A minibinder against a DUF1801 domain-containing protein

The starting design was a 72-residue minibinder with three helices, the second of which lay across its target, a DUF1801 domain-containing protein from Actinomycetota. The structures and binding outcomes described here were all predicted by computer, and none was measured.

Starting design: QIVSEGAKILFDVLLEQAKKRARSEMEFNMLVVMAHSYSFLFNDLELEPTEENIEKFKKMFLDQYRKMRGLQ

Target: MRVDASTIPEYFEAAGDRESDLREIDRIITQAAPDLKRQLFVGPSITMIGYGEMTWERPSGSGVWPLLGVALQKHYFAVYVAATRDGVMLAEHYSDRLGKTNNGKSCIRFRRVSDIDETEFANAVTDAVAWAEVQEERFGRNCAVPLLDGTGTE

Structure prediction before any mutation:
């Protein structure tokens, strides 16, 4: 969802009566992955709290996308996970393990933070970091070489 | 229902674009996240899944992908 916020404090304020849940989701992520750079991501389709930076091309521009994202949606939260385990996107991999969630390929959707299994959610965050660390560097550091041949995703 | 049929149609269109265009696992994973975000925006705007609306959102998605590649 696009949200009228330009800073993380403004994004928390925009959550209204869901602010305490949003802060708890943020706490779980930052405790499980304390080294991920946290910043507000403002894009054409979404405004969200982003964790980590992924870059894949460096010659003339910067492609930057968060490893993890936490988004306010109209009636629920969406957590985006841009990582894979064993050929399956992590949101799909965890779809039966996170409690009362509705998962897409790369999103985890729930109404309340109390709907999710906190331990399994933290495990998904840790798995995302582990996936990322075997890729070319991208957690606030340069991705050195773009993967151009379709085999560079190992 | 959390996601309309129109948003599901759009997601499937964008997912096919991700499969066709991604040059790496990292690009594919990012494009799938983007596809979700555009499908949810489409849903929030309560748009009808007309060919015009689907094509407009497909163009927005592909334009963002091109920008993220450094407009190459």
């Amino acid at each position: 969802m696009r949200v009228d916020a330009s800073t993380i404090p403004e994004y928390f304020e925009a959550a209204g009566d869901r602010e305490s849940d949003l802060r708890e989701i943020d706490r779980i992520i930052t405790q499980a992955a304390p080294d991920l750079k946290r910043q507000l991501f403002v894009g054409p389709s979404i405004t969200m709290i982003g964790y980590g930076e992924m870059t894949w091309e460096r010659p003339s521009g910067s492609g930057v996308w968060p490893l993890l994202g936490v988004a306010l949606q109209k009636h629920y939260f969406a957590v985006y996970v841009a990582a894979t385990r064993d050929g399956v996107m992590l949101a799909e991999h965890y779809s039966d393990r996170l409690g009362k969630t509705n998962n897409g390929k790369s999103c985890i959707r729930f109404r309340r933070v109390s709907d999710i299994d906190e331990t399994e959610f933290a495990n998904a965050v840790t798995d995302a970091v582990a996936w990322a660390e075997v890729q070319e560097e991208r957690f606030g550091r340069n991705c050195a070489v773009p993967l151009l041949d379709g085999t560079g995703t190992e | 229902q959390i996601v309309s049929e129109g948003a599901k149609i759009l997601f499937d269109v964008l997912l096919e674009q991700a499969k066709k265009r991604a040059r790496s696992e990292m690009e594919f994973n990012m494009l799938v996240v983007m596809a979700h975000s555009y499908s949810f925006l489409f849903n929030d705007l309560e748009l009808e899944p007309t060919e015009e609306n689907i094509e407009k959102f497909k163009k927005m998605f592909l334009d963002q992908y091109r920008k993220m590649r450094g407009l190459q």

Early in helix 2, the binder's M26, M30 and M34 met a hydrophobic patch formed by target M54, W56, W65 and W131. Further along, the binder's V33, H36 and F40 gathered around target Y80, with F40 also reaching target R109. The N-terminal loop and the other helices added flanking contacts. Below, residues belong to the binder unless assigned to the target, and the template is the best design at that point.

Design 1. Q64V replaced a helix 3 glutamine that rested against target P44. Predicted affinity was lower than for the starting design, which remained the template. Valine still touched target P44, but some distant contacts disappeared, including that of E27 with target W56. A branched residue less suited to a helix may have altered how the bundle sat.

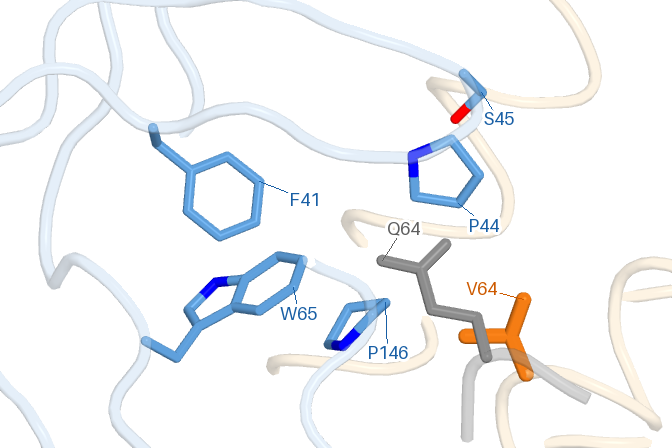
Q64V near target P44, S45 and W65, with the old side chain gray, the new one orange and target residues blue. These views use one predicted model apiece and draw its polar contacts as dashes; the text follows the consensus of the predictions, so the two can differ.

Design 2. S24M changed a loop serine just before helix 2 that had no consistent contact with the target. The result was a large predicted loss, and the template was kept. No reliable binding pose emerged, so contacts could not explain it. Serine often caps the start of a helix, and methionine may have removed that support.

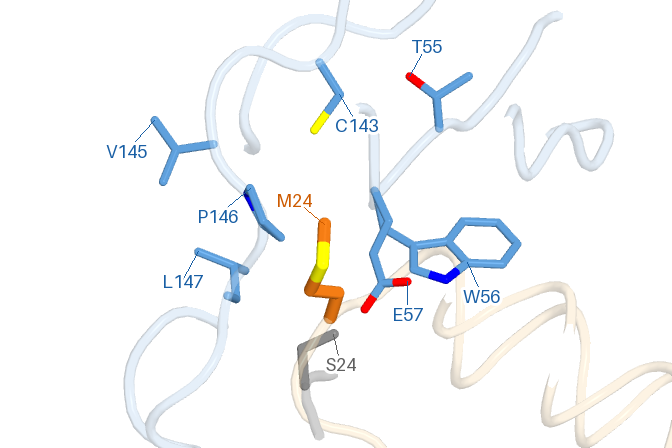
S24M overlaid on the template's pose, near target W56, E57 and C143.

Design 3. I2M, L15Y and H36D were made together. I2 had touched target Y76, and L15 target K105. H36 had lain among target Y80, G104, S106 and C107, hydrogen bonding to the backbone of target K105 and S106. The combination was expected to enhance affinity and became the template. M2 extended its reach to target N102, R109 and F110, while Y15, now joined by F11, stayed against target K105. D36 hydrogen bonded to both the backbone and side chain of target S106. The flexible methionine's wider coverage may have helped, though this design could not separate the replacements.

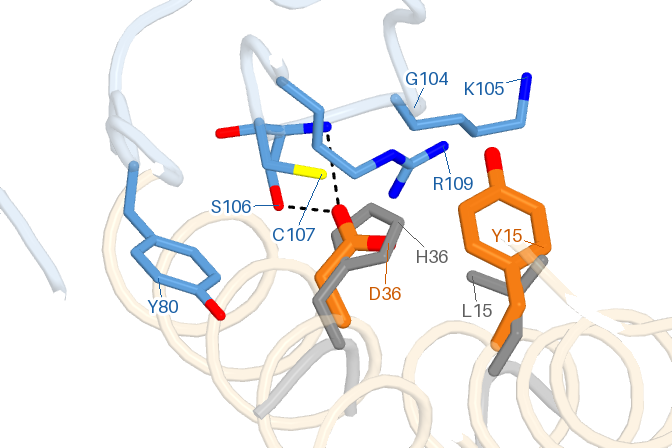
H36D and L15Y beside target Y80, K105, S106 and C107.

Design 4. N29D was paired with S37T. N29 had hydrogen bonded to target T84 and the backbone of target A82, while S37 had bonded to target S45 and touched target I46 and Y80. This was a far poorer predicted binder and was dropped. It could not be placed on the target with confidence. Aspartate lacks the amide hydrogen that asparagine can donate to a backbone carbonyl, a plausible cause, although threonine's extra bulk may also have mattered.

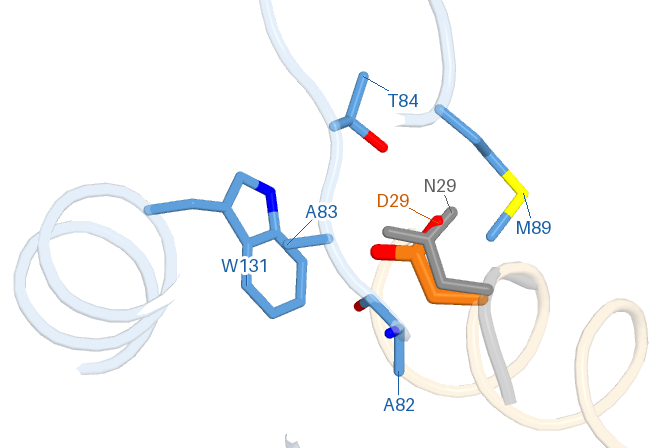
N29D overlaid on the template's pose, near target A82, T84 and M89.

Design 5. N29D appeared again, with V32I and D44N. N29 had bonded to the target's A82 and T84, V32 had leaned on target M89, and D44 had only grazed target M1, Q73 and K74. Predicted affinity was much lower, leaving the template unchanged. Again there was no dependable pose. The shared replacement strengthened the suspicion that position 29 needed its amide, but N29D was never tested alone.

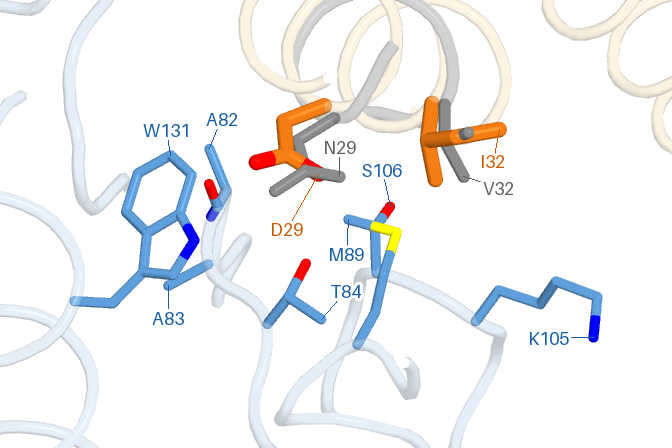
N29D and V32I overlaid on the template's pose, near target A82, T84, M89 and K105.

Design 6. V3E put an acid in place of a loop valine that lay against target R109. Predicted binding was essentially unchanged, and valine stayed. The glutamate only brushed the arginine and formed no steady salt bridge. Perhaps this end of the chain was too mobile or exposed to hold the opposite charges together.

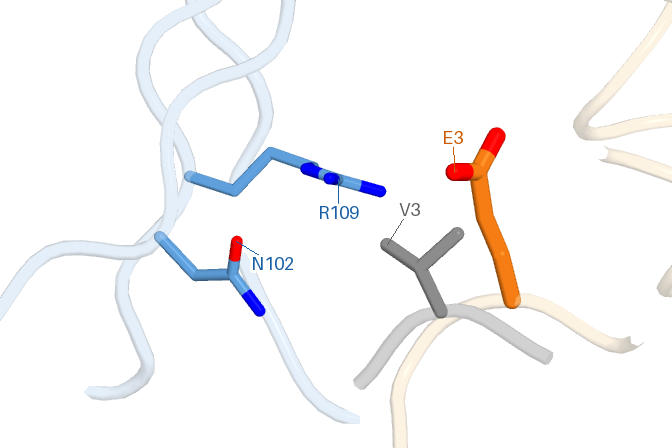
V3E beside target N102 and R109.

Design 7. V3Y, M30E and M68W altered three nonpolar residues. V3 had touched target R109, both methionines had rested on target W56 and W65, and M30 had also met target M54. The set was predicted to diminish binding sharply and was discarded. With no trustworthy pose, the cause remained uncertain. Glutamate would be costly to bury against the target's tryptophans, and either new aromatic ring could have crowded the interface.

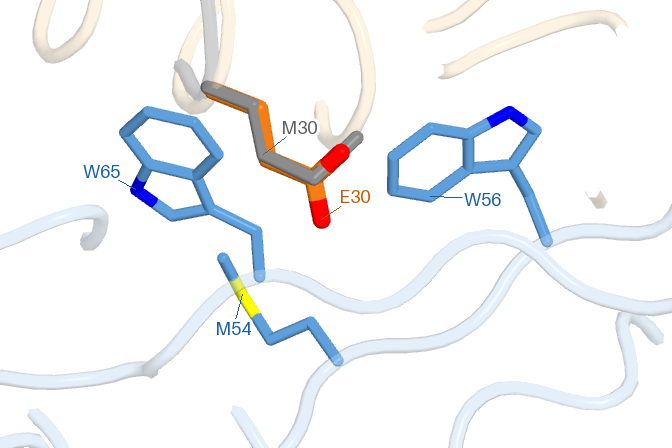
M30E overlaid on the template's pose, among target M54, W56 and W65.

Design 8. R69A shortened a helix 3 arginine that made only glancing contact with target W56 and R58. Predicted affinity held about level, so the template stood. Alanine remained at the fringe of the same residues, suggesting that the long, charged side chain had contributed little.

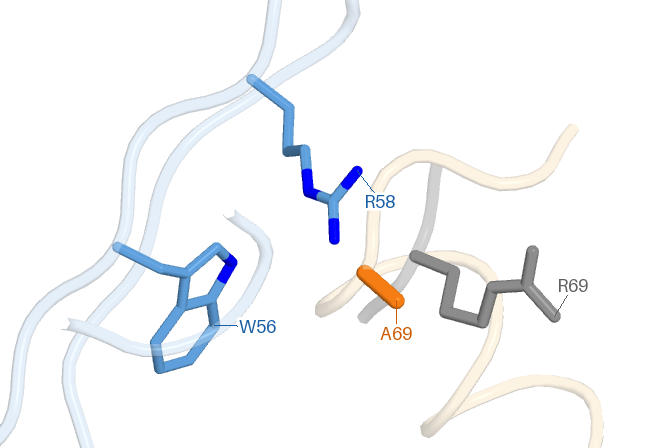
R69A near target W56 and R58.

Design 9. D36A removed the carboxylate that hydrogen bonded to target S106 and lay against target Y80 and C107. The design was a comparable predicted binder, and D36 was retained. Alanine kept only the contact with target Y80. The lost hydrogen bonds apparently gave little net benefit, perhaps because they only repaid the cost of taking aspartate out of water.

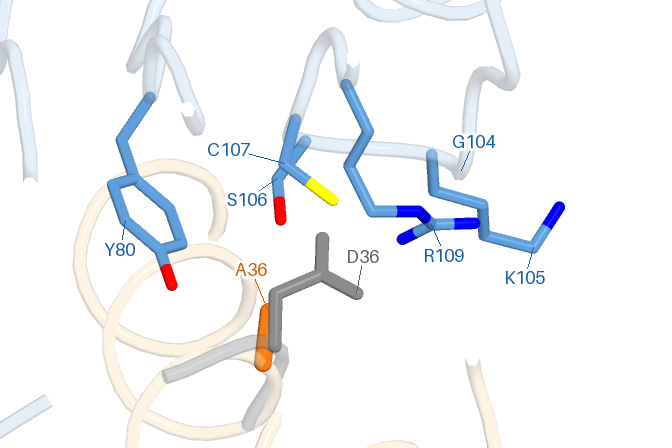
D36A beside target Y80, S106 and C107.

Design 10. M34L and D44H were combined in helix 2. M34 had pressed against target W65, whereas D44 had skimmed target M1, Q73 and K74. The pair was expected to reduce affinity and was not kept. Histidine made fuller contact with target K74, but leucine scarcely reached target W65. Either looser packing on the tryptophan or the removal of an acid near the lysine could have been responsible.

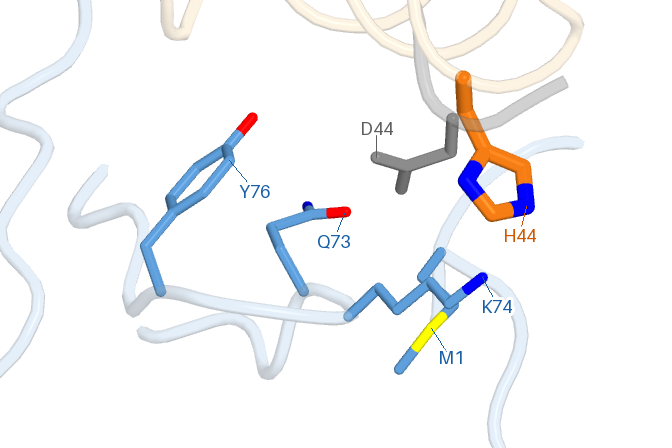
D44H near target M1, Q73, K74 and Y76.

Design 11. F28Y and L41E replaced a phenylalanine with no lasting target contact and a leucine that touched target S45. Together they were predicted to boost binding, and both entered the template. Y28 lightly touched target M89 and K105, and E41 stayed against target S45. Elsewhere, M26 gained contact with target F139, L31 with target W56, and V32 with target K105. Helix 2 may have settled more closely, since the replaced residues' own contacts explained little.

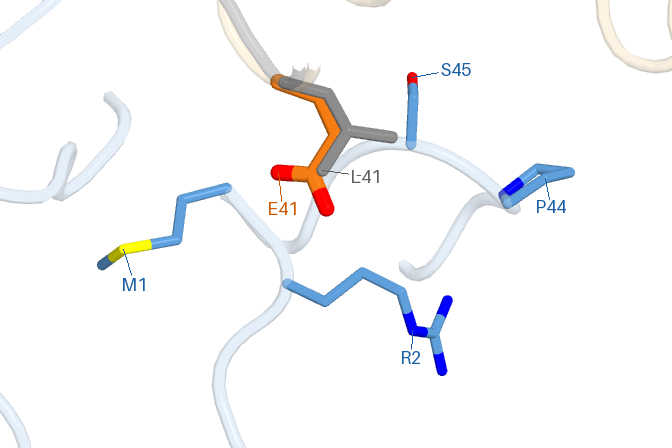
L41E near target M1, R2, P44 and S45.

Design 12. F40D exchanged a large aromatic side chain for a small acid. The ring had sat among target Q73, Y76, A78 and R109. Predicted affinity was higher, and this design became the template. D40 hydrogen bonded to target Y76 and Y80 and formed a salt bridge with target R109. Because the replacement was made alone, the predicted gain could be assigned to it. A site lined with tyrosine hydroxyls and an arginine probably suited a carboxylate better than a nonpolar ring.

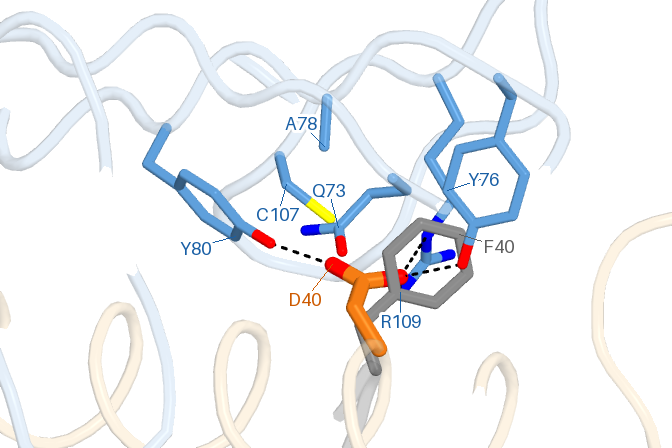
F40D among target Q73, Y76, Y80 and R109.

Design 13. Q1N, S37A and K67E came together. S37 had touched target Y80, while neither Q1 nor K67 had a regular partner on the target. There was no clear predicted gain or loss, and none was carried forward. A37 still met target Y80, N1 grazed target R111, and E67 hydrogen bonded through its backbone to target R58. The serine hydroxyl seemed dispensable, consistent with its bond to target S45 having already lapsed in the template.

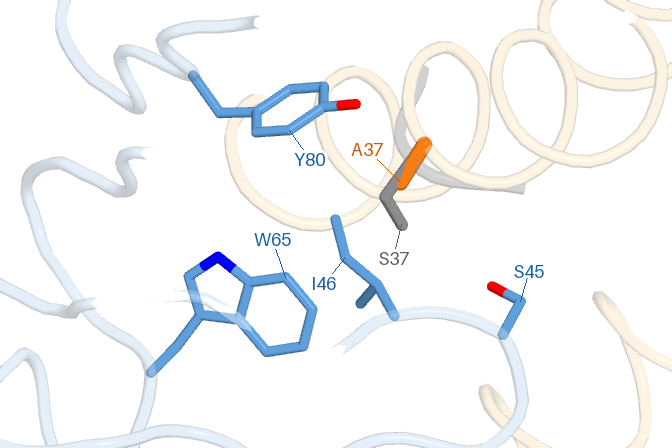
S37A near target S45, I46, W65 and Y80.

Design 14. Y15L, D36H and E41L restored three starting residues. Y15 had touched target K105 and E41 target S45, while D36 had bonded to target S106 and by now also paired with target R109. Predicted affinity stayed about the same, as did the template. The leucines kept their predecessors' partners, and histidine hydrogen bonded to target R109 and the backbone of target K105 and S106. This suggested that the remaining replacements, I2M, F28Y and F40D, were together enough to preserve the predicted advantage.

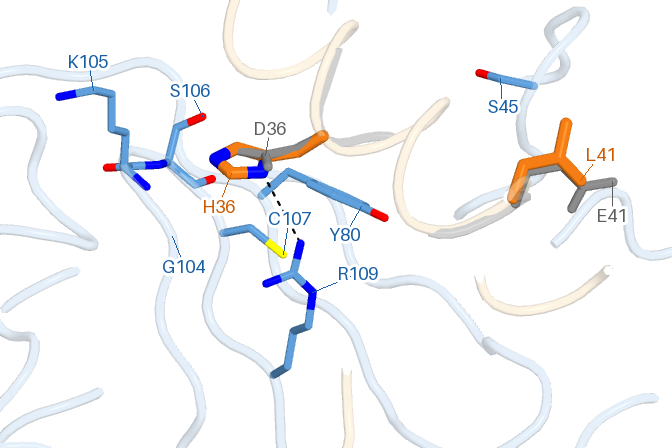
D36H and E41L near target S45, Y80, S106 and R109.

Design 15. E27F and E41N replaced glutamates that lay against target W56 and S45, respectively. Binding was predicted to be much as before, and neither was adopted. Each new side chain kept the same partner. Target W56 gained contact with M26 but lost it with L31 and Y65, so the added ring may merely have redistributed the packing.

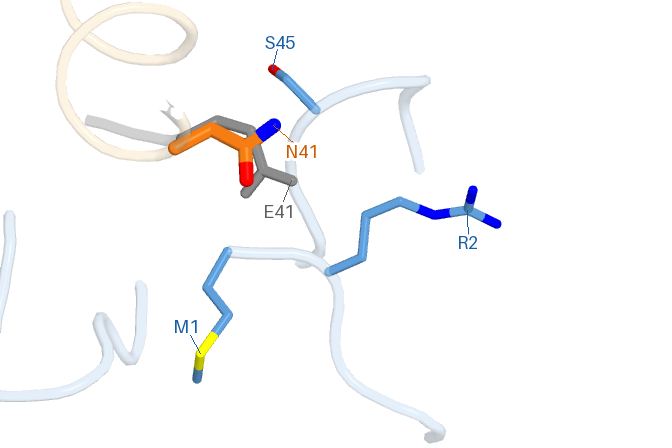
E41N near target M1, R2 and S45.

Design 16. M2W and E46L changed two loop residues. M2 had spread across target Y76, N102, R109, F110 and R111, and E46 had formed a salt bridge with target K74. A large predicted loss followed, and the template was retained. Tryptophan touched the same residues as methionine, but L46 made no stable contact and the binder shifted on the target. The missing salt bridge, the rigid bulk of tryptophan, or both may have displaced it.

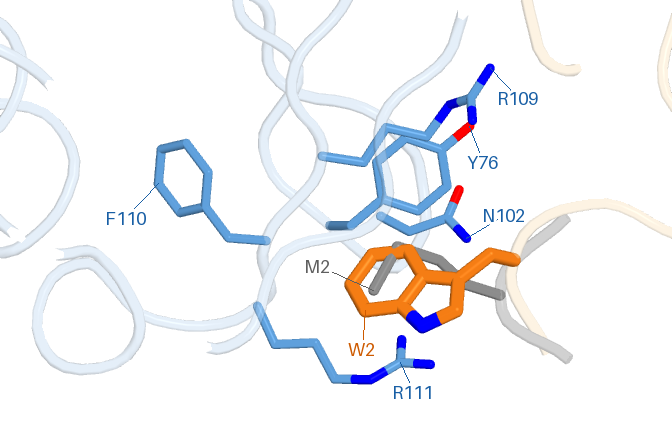
M2W among target Y76, N102, R109, F110 and R111.

Design 17. D36H, made alone, replaced the aspartate that bonded to target S106 and paired with target R109. It was neither a better nor a poorer predicted binder, so D36 remained. Histidine gave up the salt bridge but lay against target Y80, G104, S106 and C107 and bonded to the backbone there. Together with D36A, this suggested a tolerant position despite its central location.

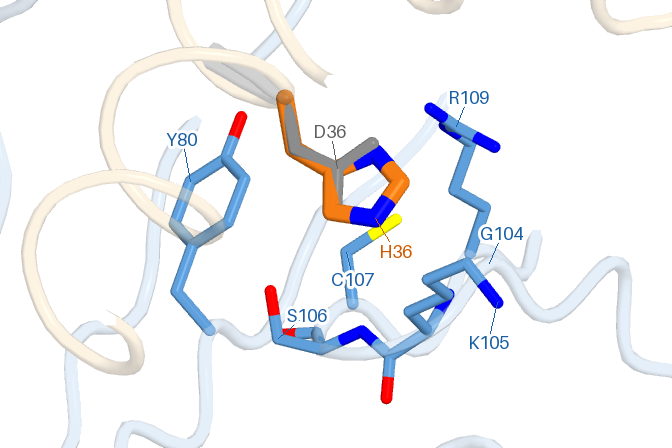
D36H beside target Y80, K105, S106 and R109.

Design 18. Y15R, E41K and N43L were introduced together. Y15 had rested on target K105 and E41 on target S45, and N43 had hydrogen bonded to target Y76. The replacements were expected to reduce affinity and were left out. R15 brought a positive charge close to target K105, and L43 touched target Y76 without the hydrogen bond. K41 gained a bond to the backbone of target P44. Charge repulsion and the lost polar contact were both plausible causes.

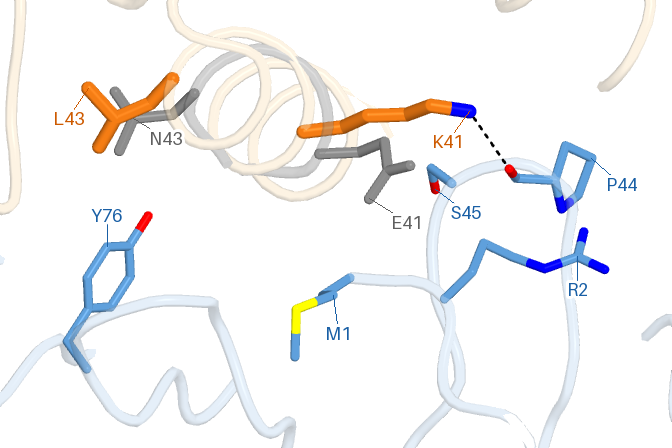
E41K and N43L near target R2, P44, S45 and Y76.

The best overall was design 12, a far better predicted binder than the start, with a confidently modelled interface. It carried I2M, L15Y, F28Y, H36D, F40D and L41E.

Final design: QMVSEGAKILFDVLYEQAKKRARSEMEYNMLVVMADSYSDEFNDLELEPTEENIEKFKKMFLDQYRKMRGLQ

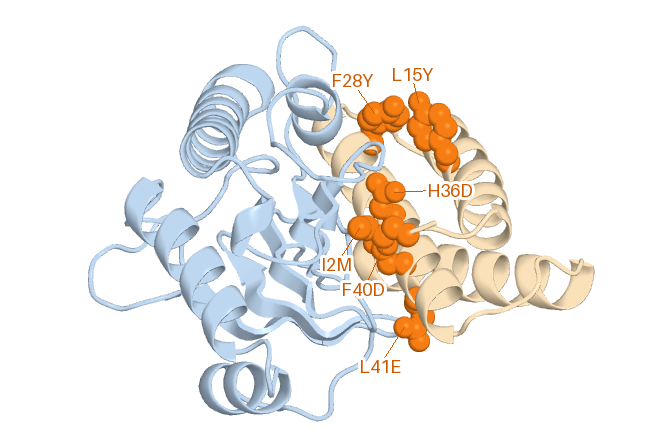
The final complex, with the target pale blue, the binder pale orange and side chains that differ from the start as orange spheres.

The predictions favored a binder whose second helix offered nonpolar side chains toward one end and polar ones toward the other. M26, M30, V33 and M34, helped by M68, covered the target's tryptophan-rich patch. The clearest single preference was for aspartate at position 40, facing target Y76, Y80 and R109. Evidence from combined replacements also favored a flexible hydrophobic residue at position 2, asparagine at 29 for the backbone of target A82, a hydrogen-bonding residue at 43 for target Y76, and acids at 44 and 46 near target K74. Position 36 accepted aspartate, histidine or alanine, and positions 3, 27, 37, 41 and 69 allowed some variation.

The predictions disfavored methionine in place of S24 and valine in place of Q64, although neither lay at the center of the interface. Less certainly, since these came with other replacements, they argued against acids at 29 or 30, leucine at 34, tryptophan at 2 or 68, and a positive charge beside target K105.